Ranking minibinder variants against an Enterobacterales acetyltransferase

Target acetyltransferase sequence: METVKLAIVKFSAERVLNFENFSCGRPELDEFLKKHLAKQHADNILKAYLLVTEDVIPEVMGFYTVSGGSYAKANMTRAYQKQVPYRETSCITLGRLAVDQRLARRGFGTQLIIDALRVAYYAADAVGIYSVMVEAKDDAAAAFYRKMGFIPLKSEDNELKFFFPVASIPALL

Starting minibinder, 65 residues: MTLEERLIYVRILNRLFGRGFEEIIKKMTPEEVIERLKEAGINEEENDEEMEKMYKLLEKIKKEQ

Predicted complex (target, then binder):
């Protein structure tokens, strides 16, 4: 049985894509893709990358967003803090990540994260970026990011934010 | 290395503070790396099964040097 071939492409307002049937299990993320992503991309609030089918009109099956960000270096462990000479650590924020329920638990979330890390690595060639930062929405997402190699950032609440050093990205590629 | 092995490796690398530690790992036995990881702490995903996977990957890397 041949599997559906999927590719990751950067969002473009000029590309005709089918968003109609996208459902990831989080209605706010479904709505974001369908109603908000294009405007926020056009306004440079974020850039988006889409997991799509290889059809004449590709169907969107997943996505992630990236934007610029920072966090206090004090939130890293002391060993990592020594690598950053400023109080704020520059990063790329991985903002939203979703996979259609039809593809759940088939490794596409991992593929999207690795692609986001690749994008961040090459963006770091043009601007100073120490890490990729992400905020987990729940404990299951946090476990997923830890398994991917992300490191918790300190907080007074639960450790819901994580970072991945840009210098480590080539080990995954 | 397979993707799974690269994920295990990057977790080791990031726990040992990435930069410069690849050369240090080459000079250490798998047992020494595991001991260093234990001193750095174990998060919720690193039970005995996960530590065994890390040990086996470190052995494979050492043999291939």
């Amino acid at each position: 049985m041949e599997t559906v071939k999927l590719a990751i492409v950067k969002f473009s307002a000029e590309r005709v894509l089918n968003f109609e049937n996208f459902s990831c299990g989080r209605p706010e993320l479904d709505e974001f893709l369908k109603k908000h992503l294009a405007k926020q991309h056009a306004d440079n609030i974020l850039k988006a990358y889409l997991l799509v089918t290889e059809d004449v009109i590709p169907e969107v099956m997943g996505f992630y967003t990236v934007s610029g960000g920072s966090y206090a270096k004090a939130n890293m462990t002391r060993a990592y803090q020594k690598q950053v000479p400023y109080r704020e650590t520059s990063c790329i924020t991985l903002g939203r990540l979703a996979v259609d329920q039809r593809l759940a638990r088939r490794g596409f979330g991992t593929q999207l994260i690795i692609d986001a890390l690749r994008v961040a690595y090459y963006a770091a060639d043009a601007v100073g970026i120490y890490s990729v930062m992400v905020e987990a929405k729940d404990d299951a997402a946090a476990a997923f990011y830890r398994k991917m190699g992300f490191i918790p950032l300190k907080s007074e609440d639960n450790e819901l934010k994580f970072f991945f050093p840009v210098a480590s990205i080539p080990a995954l590629l | 290395m397979t993707l799974e092995e690269r994920l295990i490796y990057v977790r080791i690398l990031n726990r040992l503070f990435g930069r410069g530690f690849e050369e240090i790992i080459k000079k250490m036995t798998p047992e020494e790396v595991i001991e260093r990881l234990k001193e750095a702490g174990i998060n919720e995903e690193e039970n005995d099964e996960e530590m065994e996977k890390m040990y086996k990957l470190l052995e494979k890397i050492k043999k291939e040097q």

The site on the target includes a hydrophobic patch made of Ile114, Met148, Phe164 and Leu172. Nearby, Tyr80, Gly149 and Ser168 offer hydrogen bonds, while Arg146 and Lys147 supply positive charge. The binder lays its first helix across this surface, with Leu3, Leu7 and Val10 against the patch and Arg6, Arg11 and Asn14 hydrogen bonding to the target backbone. Glu44 and Glu45, in a binder loop, form salt bridges with target Arg146.

All structures and binding effects described here are computed predictions, and none comes from a bench measurement. Each variant is built on and compared with the baseline, meaning the best design up to that point. Mutations are always in the binder, and any residue numbered above 65 belongs to the target.

1. Leu3Phe with Leu7Arg is predicted to be very harmful. In the baseline, these first-helix leucines cover target Ile114, Met148 and Leu172, whereas the variant cannot be placed reliably on the target. Putting a charge against that greasy surface is a plausible cause, although the larger ring at position 3 may contribute.

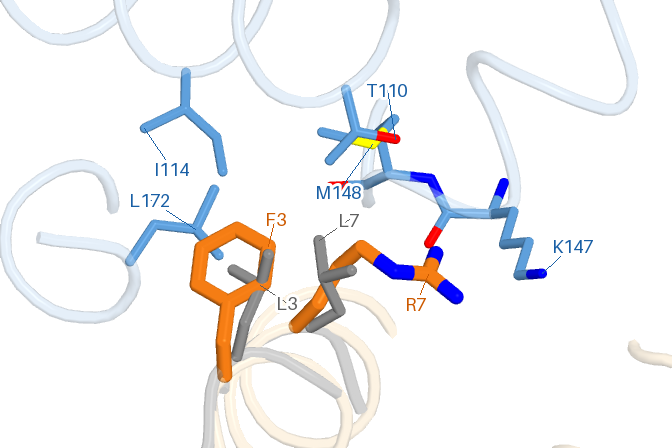
Leu3Phe and Leu7Arg laid onto the baseline pose near Ile114, Met148 and Leu172, with old side chains gray, new ones orange and target residues blue. Dashes in these pictures mark polar contacts in a single prediction; only those that persist from model to model count as bonds in the text.

2. Val10Trp with Asn14His also comes out as very harmful in the prediction. Val10 normally rests against target Phe164, and Asn14, a helical turn away, hydrogen bonds to Tyr80, Gly149 and Ser168. No dependable binding mode emerges, perhaps because the rings need more room than this part of the site offers.

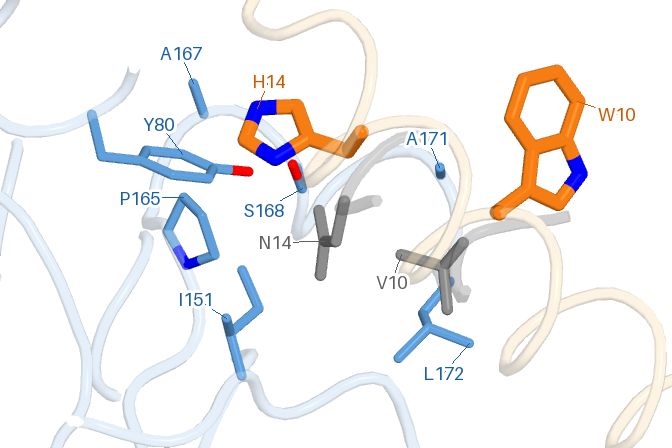
Val10Trp and Asn14His superimposed on the baseline pose, near target Tyr80, Ile151, Pro165 and Ser168.

3. Leu7Ile with Phe17Gly is predicted to be very helpful, and both enter the baseline. Ile7 touches target Met148 and Leu172 just as leucine does. In the loop after the first helix, Phe17 only grazes Tyr80 and Gln83, while Gly17 makes a backbone hydrogen bond to Gln83. Glycine's flexibility may let the loop settle there, but the credit cannot be divided between the mutations. Binder Leu13 also loosens its contact with Ser168.

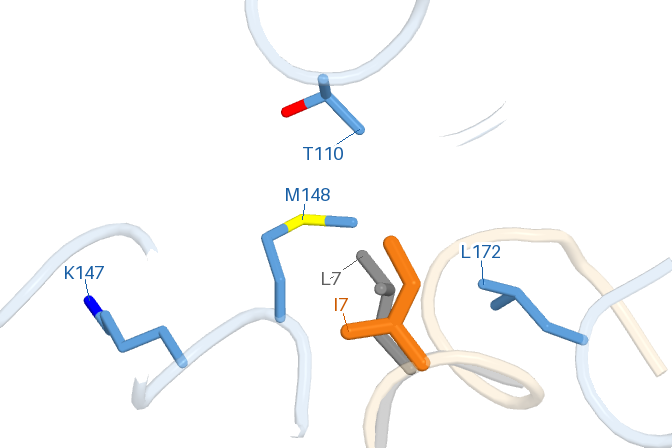
Leu7Ile beside target Thr110, Lys147, Met148 and Leu172.

4. Arg19Glu is predicted to be harmless but brings no gain, so the baseline stays. Either side chain at this second-helix position leans against target Ala167, which has no charge to distinguish them. Elsewhere, binder Glu45 loses its salt bridge to Arg146 with no evident net cost.

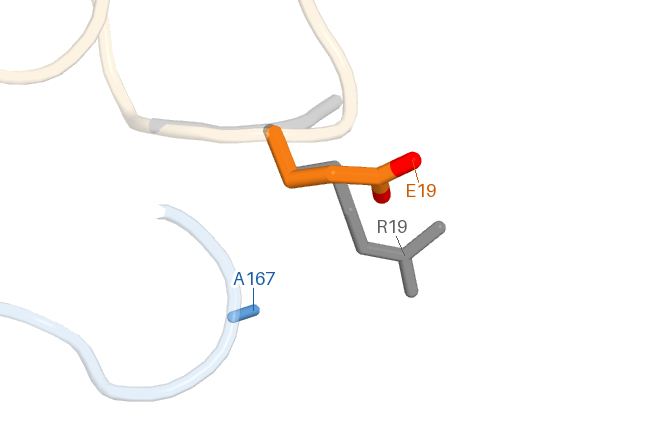
Arg19Glu next to target Ala167.

5. For Leu3Ile with Val10Arg, the predicted effect is very harmful. Ile3 still meets target Ile114, and Arg10 extends beyond Phe164 to Ser168 and Leu172. Meanwhile, binder Arg6 shifts its hydrogen bond from the backbone of Leu172 to that of Ala171, and Tyr9 loses Ala171. The likelier culprit is the long, charged arginine displacing its neighbors in a mostly nonpolar spot.

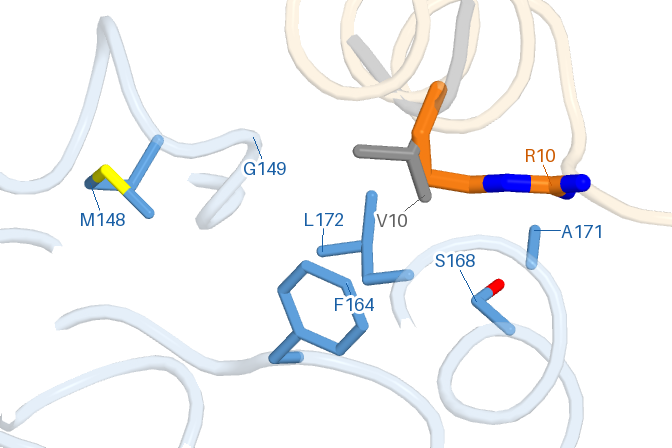
Val10Arg among target Phe164, Ser168, Ala171 and Leu172.

6. Leu3Phe with Gly17Ala is predicted to be harmful. Phe3 adds target Thr110 to its Ile114 contact, and Ala17 keeps the Gln83 hydrogen bond while also touching Ala79 and Tyr80. Binder Leu13 regains Ser168, though Arg11 loses Gly149. With contacts mostly gained, they do not readily explain the decline.

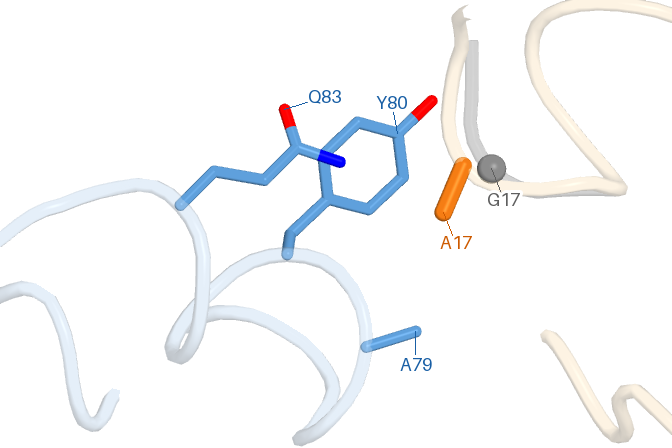
Gly17Ala beside target Ala79, Tyr80 and Gln83.

7. Combining Asn14Leu and Gly17Ile is very harmful in the model. The variant has no trustworthy placement on the target. Leucine cannot reproduce asparagine's side-chain hydrogen bonds to target Gly149 and Ser168, and branched isoleucine may restrict the loop that reaches Gln83. Either could be responsible.

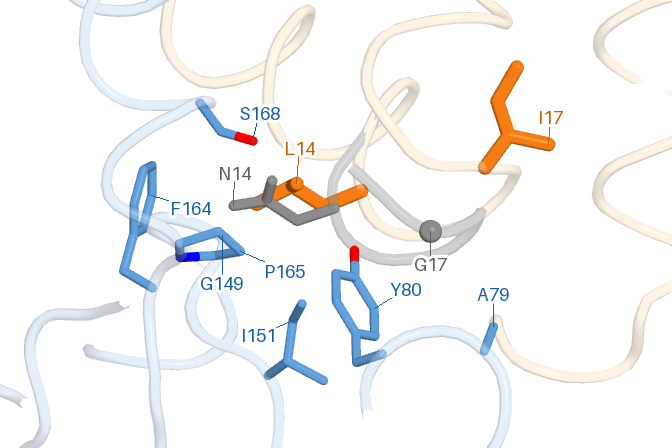
Asn14Leu and Gly17Ile with target Tyr80, Gly149, Ile151 and Ser168.

8. Leu13Ile with Arg19Glu is predicted to be harmless, about level with the baseline, and neither is kept. Position 13 in the first helix only brushes target Tyr80, Ser168 and Ala171 with either isomer, and position 19 stays against Ala167. Neither swap appears to disturb much.

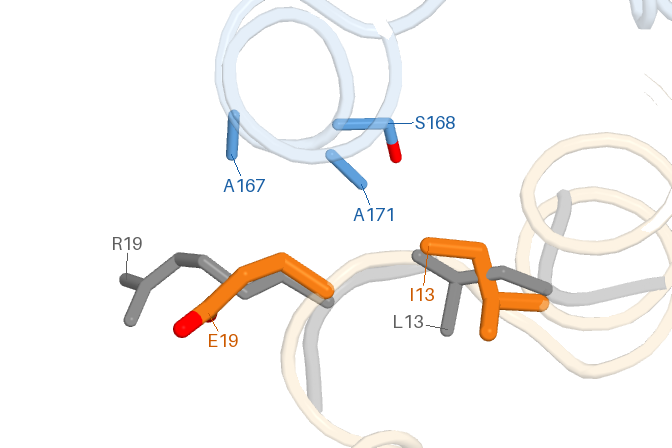
Leu13Ile and Arg19Glu near target Ala167, Ser168 and Ala171.

9. Arg19Ala is predicted to be helpful and is carried forward. The contact with target Ala167 is unchanged, so it does not account for the gain. Since arginine and glutamate fare alike, one inference is that a small, helix-favoring side chain suits this spot better than a longer one of either charge.

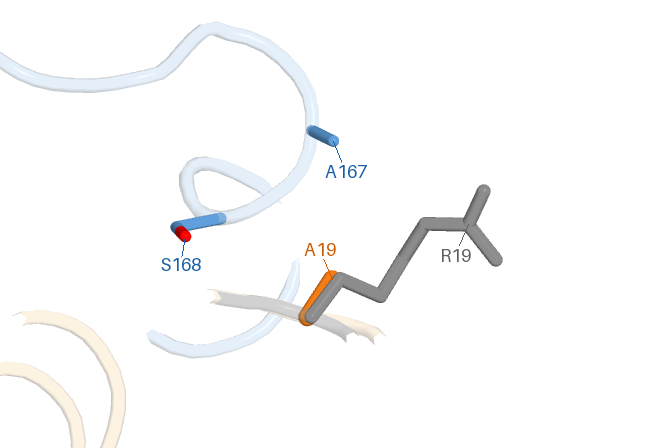
Arg19Ala beside target Ala167 and Ser168.

10. Glu45Asp with Glu46Ala is expected to be helpful, and both join the baseline. The shorter Asp45 retains the loop's salt bridge to target Arg146 and also nestles against it. Position 46 goes from a glancing contact with Arg146 to nothing persistent. On the first helix, Arg11 gains contact with Arg146, including a hydrogen bond to its backbone, and Val10 reaches Ser168. The pair may allow a closer fit around Arg146.

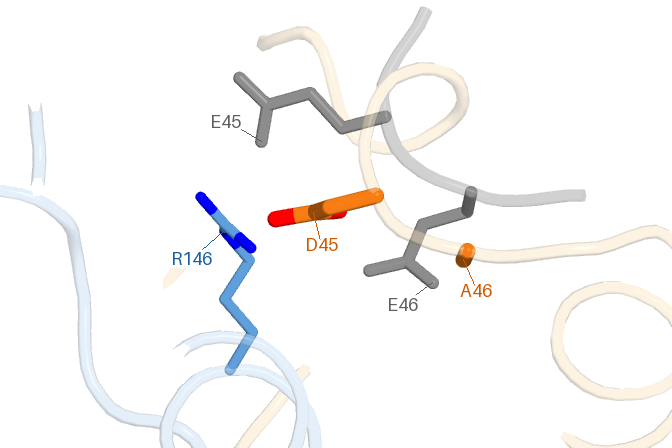
Glu45Asp and Glu46Ala with target Arg146.

11. Val10Ala with Ala19Glu is predicted to be harmful. Ala10 touches target Leu172 but gives up Phe164 and Ser168, probably leaving hydrophobic space unfilled. Glu19 keeps Ala167 but lacks the backbone hydrogen bond to Ser168 that Ala19 makes in the current baseline. Both losses may matter.

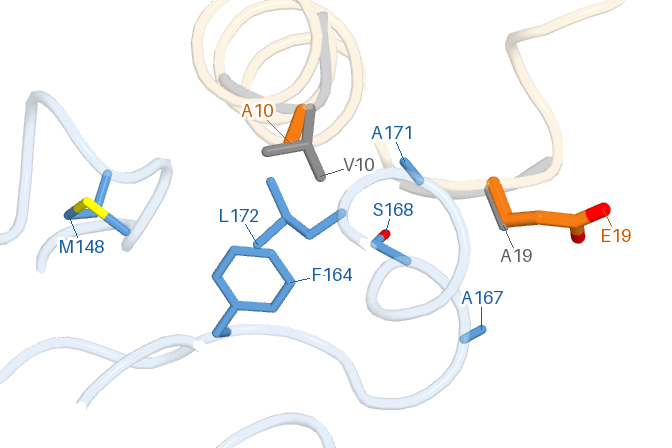
Val10Ala and Ala19Glu near target Phe164, Ala167, Ser168 and Leu172.

12. On its own, Arg11Asp has a harmful predicted effect. Arg11 lies along target Arg146, Lys147 and Gly149 and hydrogen bonds to the Arg146 backbone. Asp11 keeps Gly149 and forms a salt bridge with Arg146, but loses the hydrogen bond and the Lys147 contact. Binder Arg15 also ends up near the like-charged Arg146. The new salt bridge apparently cannot offset these costs.

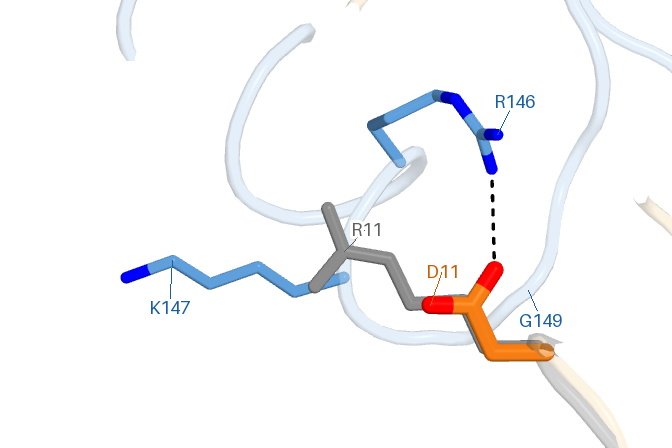
Arg11Asp facing target Arg146, Lys147 and Gly149.

13. Ile7Met with Leu13Arg is predicted to be harmful. Met7 still covers target Met148 and Leu172, and Arg13 turns a marginal contact into a hydrogen bond with Ser168. However, binder Val10 moves from Ser168 toward Ala171 and Leu172, Gly18 loses its backbone hydrogen bond to Tyr80, and Ala19 leaves Ala167. Accommodating the new side chains may unseat the loop and second helix.

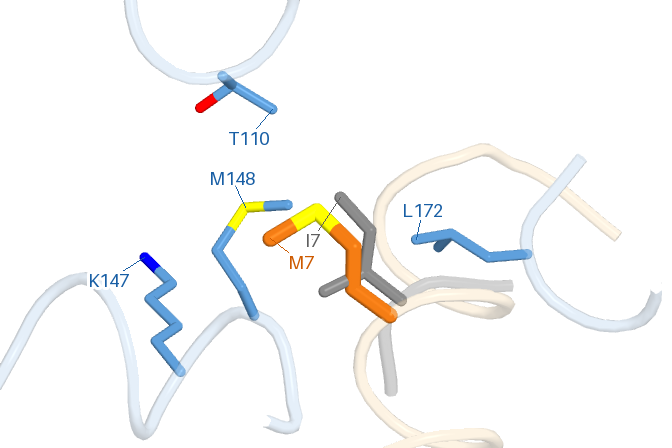
Ile7Met beside target Thr110, Met148 and Leu172.

14. Arg6Lys is harmless in the prediction, with no advantage, so arginine stays. Both side chains reach from the first helix to lie against target Leu172, and the hydrogen bond simply moves from the backbone of Leu172 to that of Leu173. Either long, positive donor seems to suit this end of the target chain.

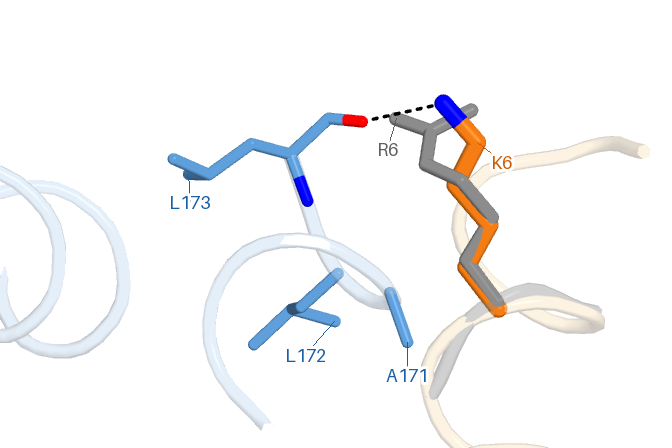
Arg6Lys near target Ala171, Leu172 and Leu173.

15. Ile7Thr with Asn14Gln is predicted to be very harmful. Thr7 keeps target Met148 and Leu172 but brings a hydroxyl to a nonpolar surface. Gln14 still hydrogen bonds to Tyr80, Gly149 and Ser168, yet loses Pro165, while binder Arg11 lets go of Arg146 and Val10 shifts off Ser168. Glutamine's extra methylene may push the helix out of position, though threonine could share the blame.

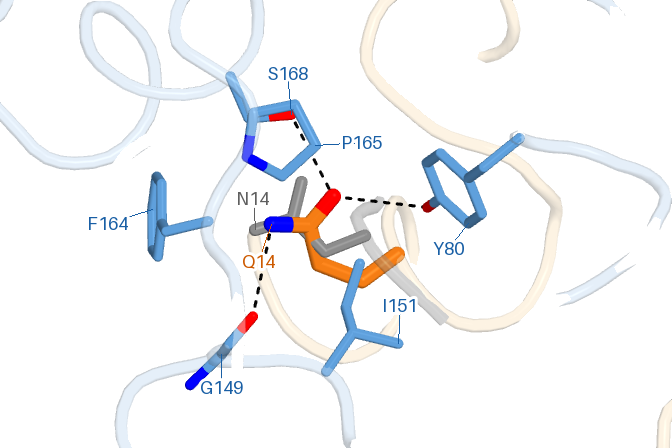
Asn14Gln among target Tyr80, Gly149, Ile151, Pro165 and Ser168.

16. Asn14Ile alone is computed to be very harmful. Isoleucine preserves the backbone hydrogen bond to target Tyr80 and sits against Ile151, Phe164, Pro165 and Ser168, but the side-chain hydrogen bonds to Gly149 and Ser168 disappear. This single mutation suggests that hydrophobic contact is a poor substitute for satisfying those polar groups.

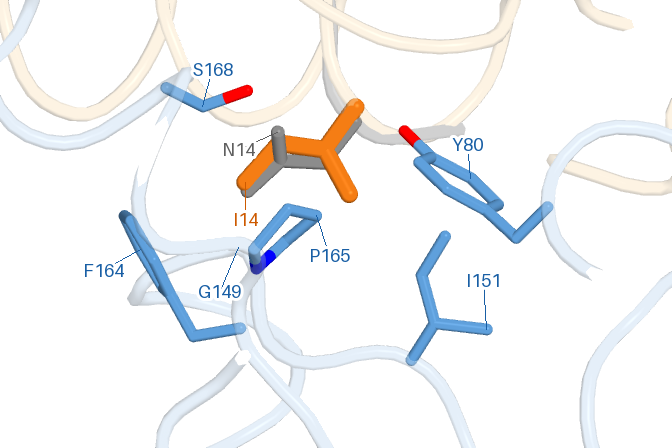
Asn14Ile among target Gly149, Ile151, Phe164, Pro165 and Ser168.

17. Ile7Phe with Arg11Met is predicted to be harmful. Phe7 reaches target Thr110 and Ile114 as well as Met148 and Leu172. Met11, however, only skims Arg146, Lys147 and Gly149, and its side chain cannot donate arginine's hydrogen bond. That loss resembles the one with Arg11Asp, although the ring's own effect is unresolved.

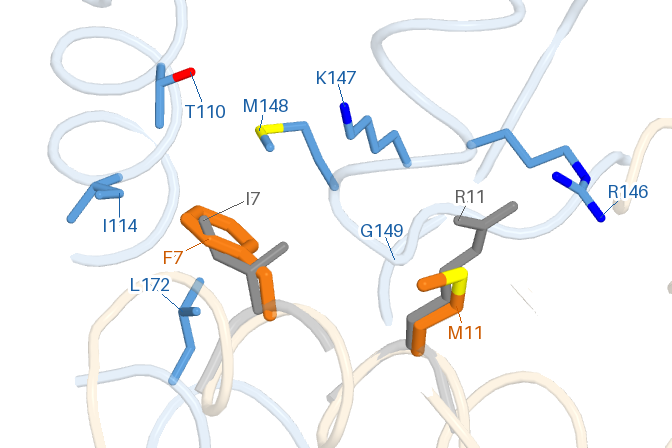
Ile7Phe and Arg11Met with target Ile114, Arg146, Lys147, Met148 and Leu172.

18. Arg6Glu together with Val10Ile is expected to be harmful. Glu6 cannot donate a hydrogen bond to the target Leu172 backbone and is left with only faint contact. Ile10 keeps Phe164 and trades Ser168 for Ala171 and Leu172, while binder Ile7 loses Leu172 and Tyr9 loses Ala171. The missing donor, crowding at position 10, or both could explain it.

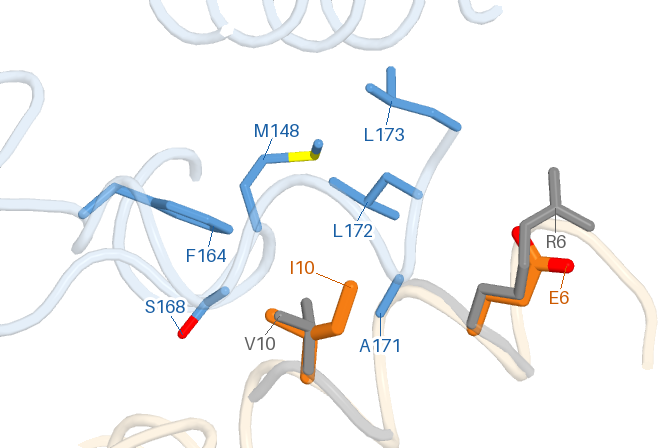
Arg6Glu and Val10Ile near target Phe164, Ala171, Leu172 and Leu173.

19. Gly17Tyr with Glu50Gln is predicted to be harmful. Tyr17 loses the backbone hydrogen bond to target Gln83 and gains little contact in return. In the fourth helix, neutral Gln50 cannot maintain glutamate's salt bridge to Lys147. Each mutation removes a polar interaction, so both may contribute.

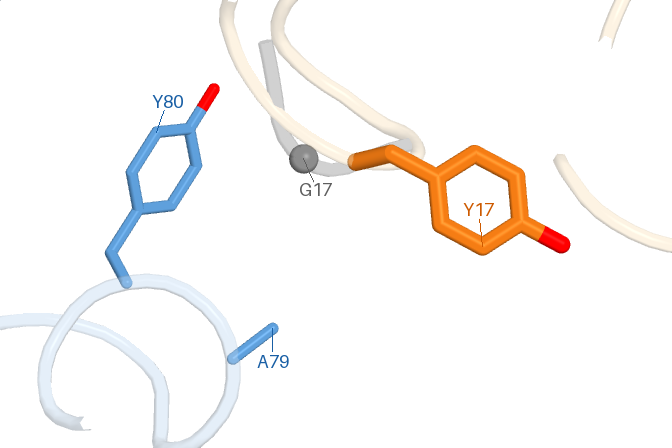
Gly17Tyr beside target Ala79 and Tyr80.

The best design overall is variant 10, which carries Leu7Ile, Phe17Gly, Arg19Ala, Glu45Asp and Glu46Ala. It ranks far above the start in the predictions, and its interface is modelled with confidence.

Final sequence: MTLEERIIYVRILNRLGGAGFEEIIKKMTPEEVIERLKEAGINEDANDEEMEKMYKLLEKIKKEQ

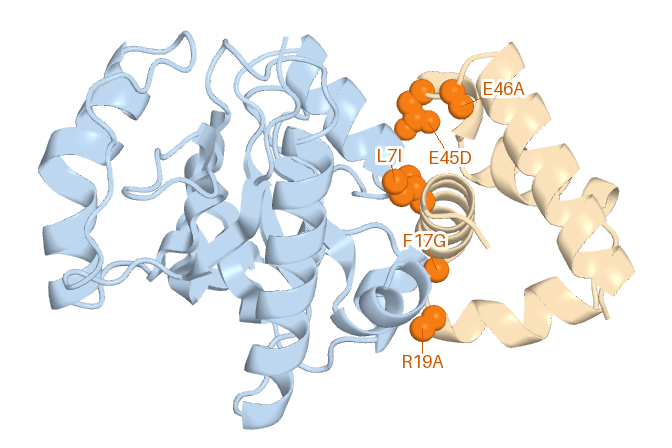
The whole final complex, with the target pale blue, the binder pale orange and side chains that differ from the start as orange spheres.

For this target, the predictions favor a helix that combines moderate hydrophobic side chains with well-placed hydrogen bond donors. Leu3, Ile7 and Val10 cover the nonpolar patch. Asn14 bonds to target Gly149 and Ser168, Arg11 to the backbone of Arg146, and arginine or lysine at position 6 to the backbone at the target's end. Asn14 and Arg11 have the most direct support, because replacing either alone is predicted to be harmful. Beyond that helix, the preference is for glycine at 17, alanine at 19, and acidic residues at 45 and 50 facing target Arg146 and Lys147, with Asp45 accompanied by Ala46.

The predictions argue against replacing Asn14 or removing the donor at 11, even for a salt bridge. With less certainty, since the mutations come in pairs, they also disfavor charged or polar residues at 7, a change of size at 10, an acid at 6 and anything larger than glycine at 17. Extra contacts are a poor trade when they come at the expense of the hydrogen bonds already in place.